Interviewer: A phenylalanine on one of the target's helices sits in this site, with both greasy and polar residues for company. The target is an archaeal DUF721 domain-containing protein: MAKRLSKALRGKRRWVGVACSPEFEDRSSLQAHMEQLWNVFGIDSKIRLMEFYPASSLEGKEITATLDASEPRAYAVLQVPHPSFTLLRTFIESEDSMSSHKLRSCTSSGKIRLVRERMGMPKPSRKR

The starting design is a 63-residue minibinder: QSEKERELAEMVRVLGENIVGLDEAVKQGDFELAKLLAAAIRDLIRGIPRLIEEVKEERAAAQ

Folding the sequences together gives this model.
Amino acid sequence: MAKRLSKALRGKRRWVGVACSPEFEDRSSLQAHMEQLWNVFGIDSKIRLMEFYPASSLEGKEITATLDASEPRAYAVLQVPHPSFTLLRTFIESEDSMSSHKLRSCTSSGKIRLVRERMGMPKPSRKR
Amino acid sequence: QSEKERELAEMVRVLGENIVGLDEAVKQGDFELAKLLAAAIRDLIRGIPRLIEEVKEERAAAQ
Repeated sequence: MAKRLSKALRGKRRWVGVACSPEFEDRSSLQAHMEQLWNVFGIDSKIRLMEFYPASSLEGKEITATLDASEPRAYAVLQVPHPSFTLLRTFIESEDSMSSHKLRSCTSSGKIRLVRERMGMPKPSRKR
Repeated sequence: QSEKERELAEMVRVLGENIVGLDEAVKQGDFELAKLLAAAIRDLIRGIPRLIEEVKEERAAAQ
């Protein structure tokens, strides 16, 4: 399967910052939910959950403040292979996506730094 | 064929798969899955006309 993908498509990534229902309190619960969604959406590519900030965390609260969201949410960053991006965005950029899927796109970019900046996510840790 | 035409074809193929899945979920009484599939179908139906317009614009810009 991977051998048939074009070289350019295999190398490209999109980074998607998402808001999620506050019911997801840990990475594994969100991961399981997303895998069910990808099956339903017909997405067979490997979308990776990179970062997760529960609603109760300091990071989650800071993101909520940055986005001026009206209620607490969890947040995550997804790494999305380029071939899957158009299909994925169809489902998670919908205005109904939070109520329908417990997940909604906030921003996307070819650069993870821009996603972090736009959402007010913490900067990568420095050496101690 | 353009990249947007391939994306449109993929969305239509996925729509067909989701409709079959919805029928199966209802027959099995898996109504939580059925609701999820119905929402996915709604999203695809909304997105397809938008992507069609993008295809038309891309073709017009090519000539």

How do they meet?

Designer: That phenylalanine is F91, and the binder's second helix rests A40, D43 and L44 against it. The first helix runs past the target's T86, L87 and T90. All structures and binding effects here are computed, and none of these binders has been made or measured. Each mutant is compared with its parent, the best design so far.

Interviewer: What does N to F at binder position 18 do?

Designer: It ranks lower. N18, on the first helix, only grazes the target's V40, and the mutant has no reliable placement on the target. A large ring may not fit where the small amide sits.

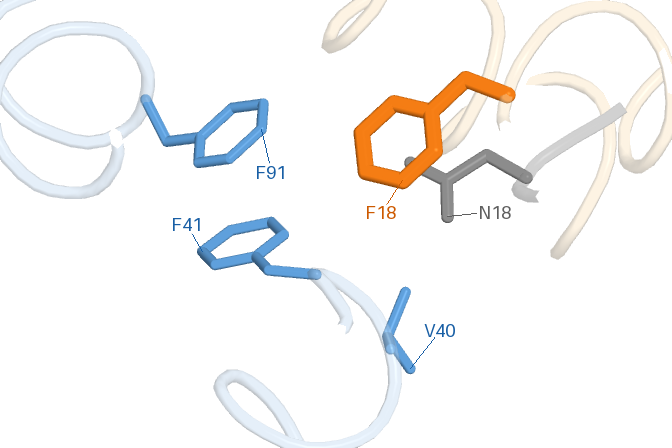
N to F at position 18, with the old side chain gray, the new one orange, and target residues V40, F41 and F91 blue. Each close-up shows one of several predicted models, with close polar atoms joined by dashes; a bond that most other predictions lack is treated as absent in the text.

Interviewer: And L to Q at position 44?

Designer: Predicted affinity is lower. L44 lies against the target's F91. The glutamine's contacts are uncertain, but a polar amide is probably a poorer partner for that aromatic ring.

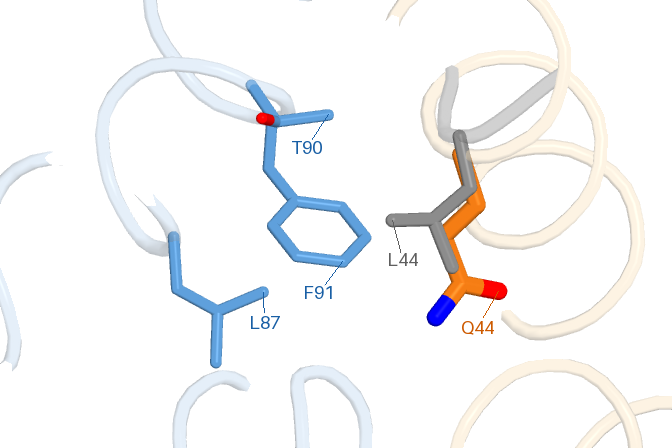
L to Q at position 44, with target residues L87, T90 and F91.

Interviewer: How about E to L at position 3 with M to S at position 11?

Designer: The pair is predicted to destabilize the complex. On the first helix, E3 hardly reaches the target's H82, while M11 leans on its T90. Serine may be too short to keep that packing, though the mutant's pose is unresolved and either mutation could be responsible.

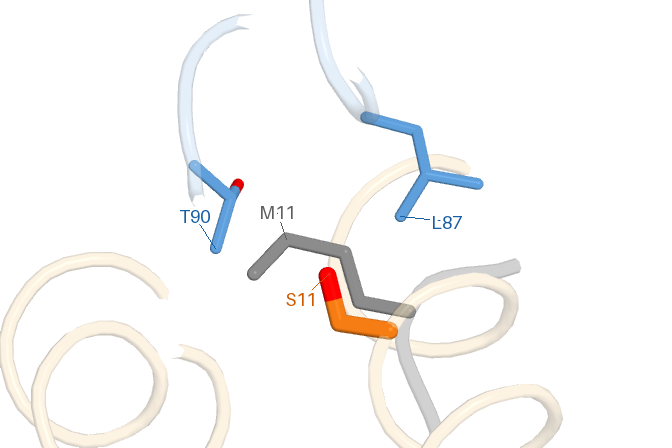
M to S at position 11, with target residues L87 and T90.

Interviewer: Suppose E to L at position 3 comes with L to F at position 36.

Designer: That ranks below the parent. The binder's L36, on the second helix, nestles against the target's Q36, L37 and V40. A rigid ring might fit there less well, but there is no dependable pose, and the two mutations are not separated.

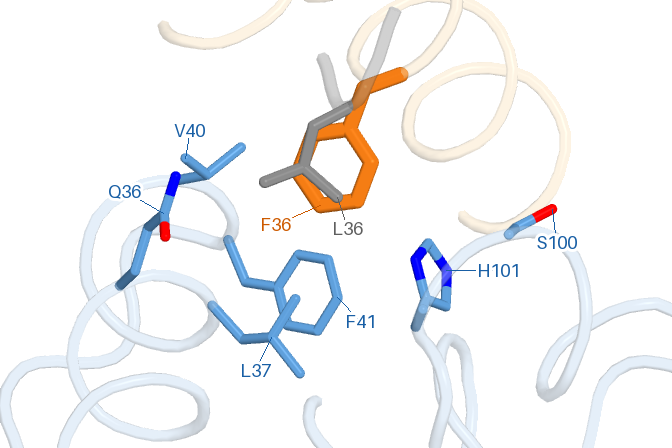
L to F at position 36, with target residues Q36, L37, V40 and F41.

Interviewer: What about L to K at position 36 with R to N at position 42?

Designer: Predicted affinity falls. Besides L36's packing, this puts at risk R42's salt bridge to the target's D96 and its hydrogen bond to S100. The new contacts are unknown, but neutral asparagine cannot form a salt bridge, and lysine brings charge to a greasy patch. Either could matter.

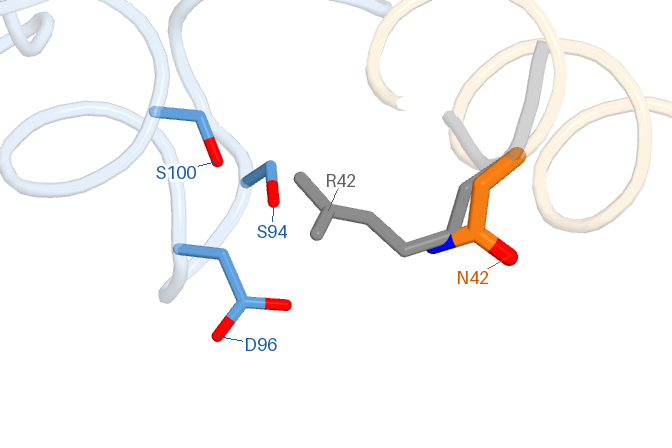
R to N at position 42, laid onto the parent's pose, with target residues S94, D96 and S100.

Interviewer: And L to M at position 33 with L to F at position 36?

Designer: This mutant ranks lower. L33, on the second helix, just brushes the target's V40, and neither new side chain can be placed with confidence. Both mutants carrying F36 lose ground, which casts suspicion on the ring without isolating it.

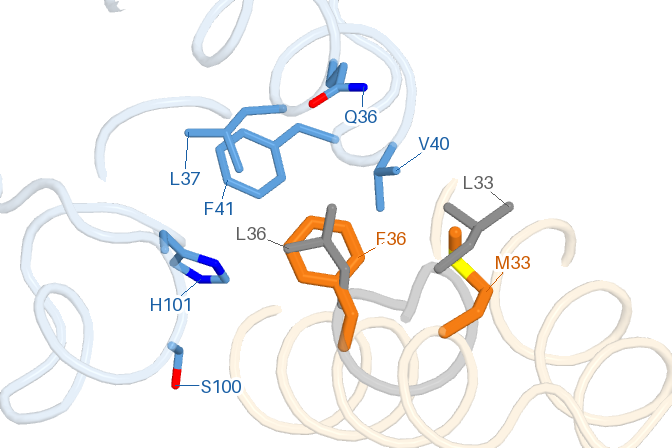
L to F at position 36 and L to M at position 33, with target residues Q36, L37, V40 and F41.

Interviewer: What happens with L to W at position 37?

Designer: It is predicted to destabilize the complex. The binder's L37 sits on the second helix against the target's V40. Tryptophan's broad, stiff ring may be hard to accommodate there, although no trustworthy pose confirms that.

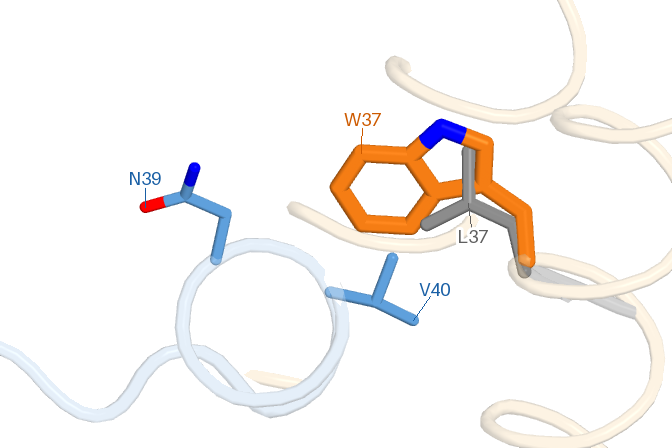
L to W at position 37, with target residues N39 and V40.

Interviewer: Take M to L at position 11 with L to S at position 36.

Designer: Together they lower predicted affinity, and the binder's position becomes uncertain. Serine would offer much less surface to the target's L37 and V40, and leucine may not reach T90 as methionine does. Their shares of the loss are unknown.

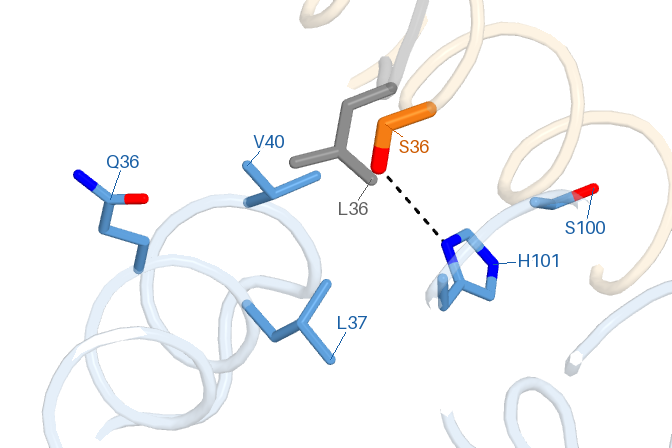
L to S at position 36, with target residues Q36, L37 and V40.

Interviewer: How does L to F at position 44 fare?

Designer: It ranks lower, with no convincing model of the new ring against the target's F91. Since glutamine also loses here, I infer that this spot favors leucine's size and shape as well as its nonpolar character.

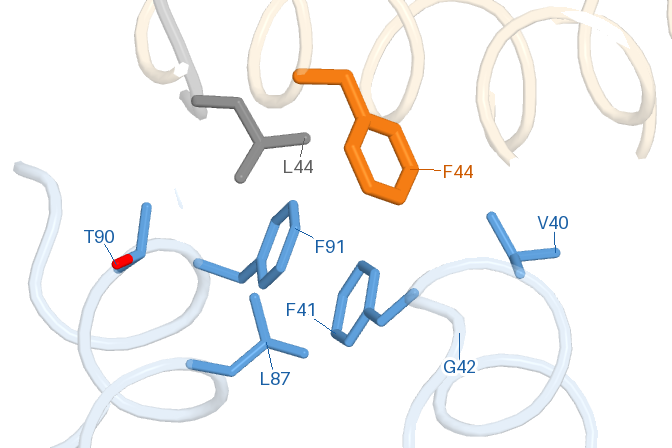
L to F at position 44, with target residues F41, L87, T90 and F91.

Interviewer: And L to E at position 33?

Designer: Predicted affinity is lower. L33's glancing contact with the target's V40 hardly explains that, and the mutant has no settled pose. A carboxylate may be unwelcome beside that nonpolar side chain.

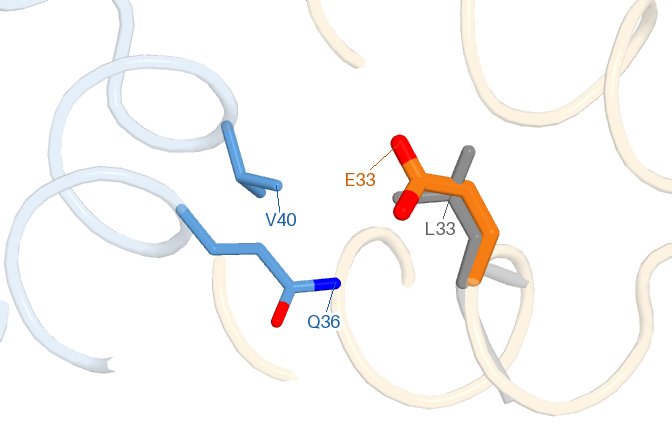
L to E at position 33, laid onto the parent's pose, with target residues Q36 and V40.

Interviewer: What of E to Q at position 7 with A to Y at position 40?

Designer: They are predicted to destabilize the complex. E7 touches and hydrogen-bonds to the target's T86, while A40 tucks against its F41 and F91. Tyrosine could crowd a space that suits a methyl group, but the new geometry is unclear and Q7 may contribute.

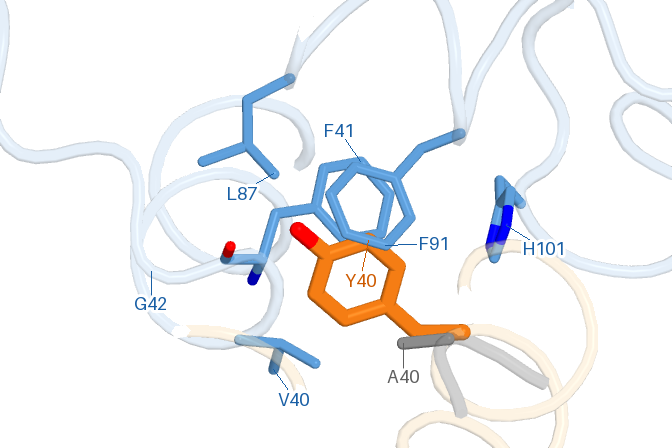
A to Y at position 40, laid onto the parent's pose, with target residues V40, F41, L87 and F91.

Interviewer: What does L to R at position 36 do alone?

Designer: The mutant ranks lower. Arginine's contacts cannot be assigned, but its charged tip probably suits the target's L37 and V40 less well than leucine's compact hydrocarbon does.

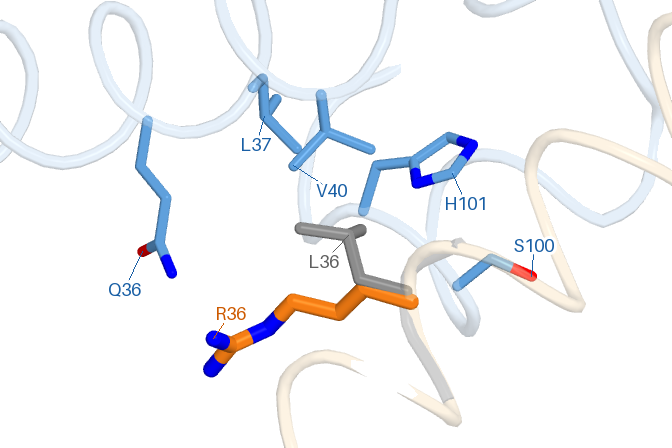
L to R at position 36, laid onto the parent's pose, with target residues Q36, L37 and V40.

Interviewer: And V to I at position 14 with R to K at position 42?

Designer: Predicted affinity is about the same, so the parent stays. On the first helix, I14 keeps valine's contact with the target's L87 and adds G42. K42 retains the salt bridge to D96 but loses arginine's packing there and the hydrogen bond to S100. The binder's D43 also comes close to the like-charged D96. Gains and losses may cancel.

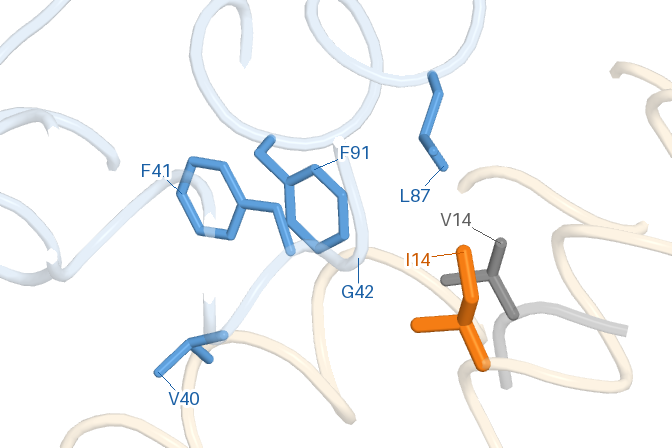
V to I at position 14, with target residues F41, G42 and L87.

Interviewer: How about L to E at position 36?

Designer: It lowers predicted affinity, and no clear pose emerges. With either charge losing on its own here, leucine's nonpolar packing on the target's Q36, L37 and V40 looks like the useful feature.

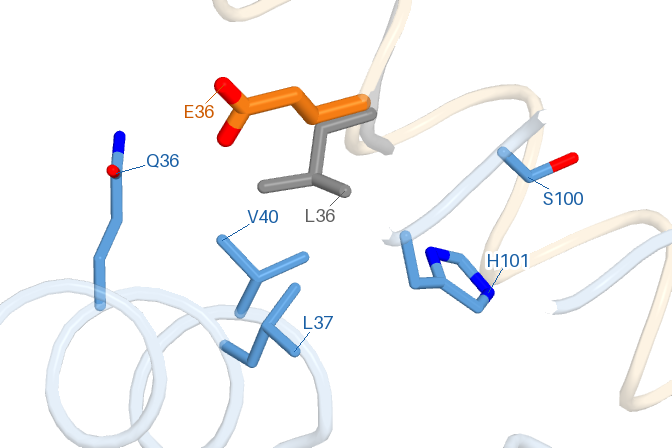
L to E at position 36, laid onto the parent's pose, with target residues Q36, L37 and V40.

Interviewer: And L to R at position 37?

Designer: It ranks far higher and becomes the parent. R37 still lies against the target's V40, as leucine does. Elsewhere, the binder's V14 gains contact with G42, N18 hydrogen-bonds to the backbone of V40, and R46 hydrogen-bonds to S94, while A40 loses contact with F41.

Unlike tryptophan, arginine offers a slim, flexible stalk for packing and a charged tip that is comfortable in water. That may let the binder settle better, though its own contact does not explain so large a gain.

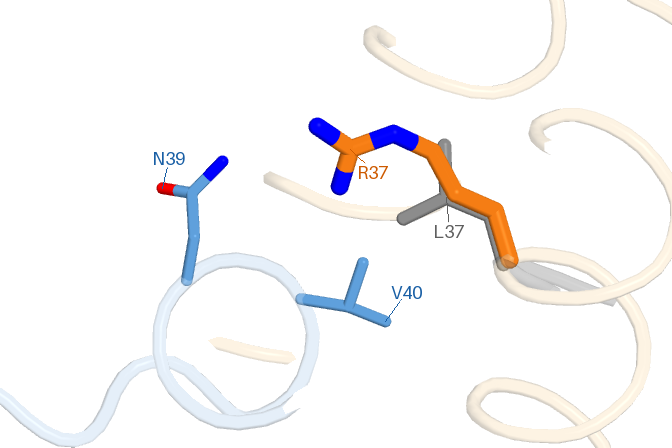
L to R at position 37, with target residues N39 and V40.

Interviewer: On that parent, what about L to W at position 36 with D to Y at position 43?

Designer: Predicted affinity is far lower. In this parent, L36 touches the target's Q36, and D43 rests on F91 while hydrogen-bonding to S94 and H101. Two bulky rings could crowd the interface and break those bonds, but the mutant cannot be placed reliably, and neither mutation can be blamed alone.

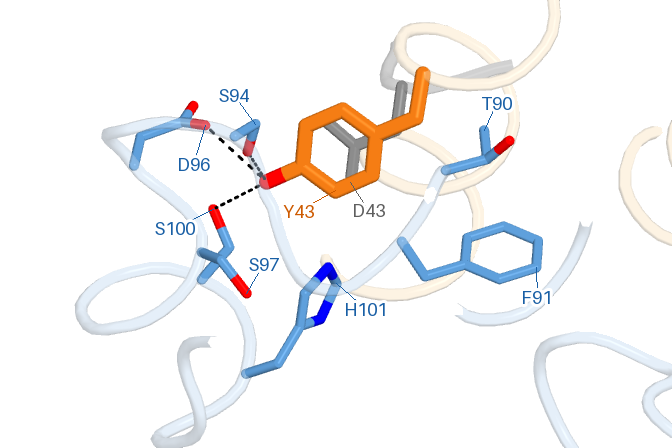
D to Y at position 43, with target residues F91, S94, D96 and H101.

Interviewer: And E to K at position 17 with L to K at position 51?

Designer: The pair is predicted to stabilize the complex, and both are kept. Neither old residue has a lasting target contact. Now K17, on the first helix, hydrogen-bonds to the backbone of the target's N39, and K51, on the second, skims T86. The binder's R13 gains a hydrogen bond to the backbone of G42, while M11 loses its packing on T90 and D43 its bond to S94. Lysine can donate to a backbone carbonyl, as glutamate cannot, which may help, but the credit belongs to the pair.

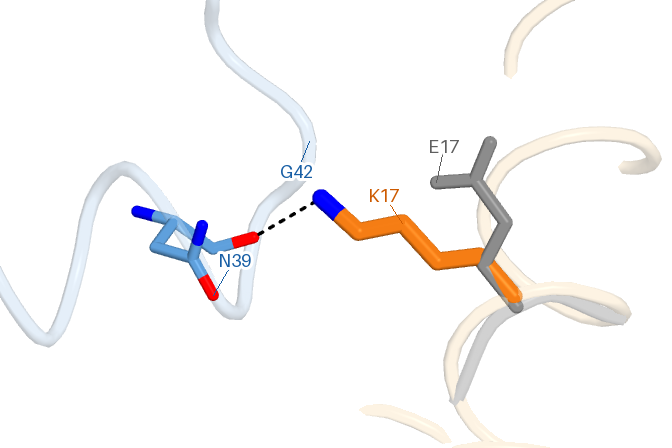
E to K at position 17, with target residues N39 and G42.

Interviewer: Which design ranks highest overall?

Designer: The one carrying K17, R37 and K51, which ranks far above the start and has a confidently predicted interface: QSEKERELAEMVRVLGKNIVGLDEAVKQGDFELAKLRAAAIRDLIRGIPRKIEEVKEERAAAQ

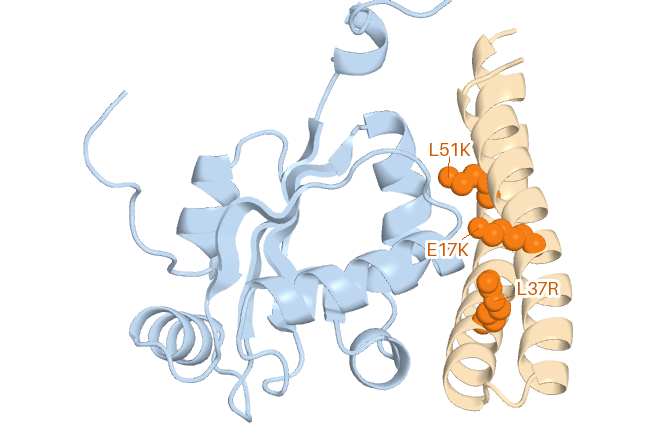
The whole final complex, with the target pale blue, the binder pale orange, and side chains that differ from the start as orange spheres.

Interviewer: So what does this target want from a binder?

Designer: The predictions favor modestly sized nonpolar side chains in the middle: the binder's A40 and L44 on the target's F91, V14 on F41 and G42, and L36 beside Q36.

Around these they favor polar partners. Hydrogen-bond donors at binder positions 13, 17 and 18 reach the target's backbone at G42, N39 and V40. Arginine at 37 lies on V40 and, in the final design, hydrogen-bonds to N39. The positive R42 and R46 pair with the target's D96, while the acidic E7 and D43 bond to its T86 and H101.

They disfavor charge at binder position 36, glutamate at 33, glutamine or phenylalanine at 44, phenylalanine at 18 and tryptophan at 37. Large rings at 36, 40 and 43 also look risky, although that evidence comes only from paired mutations.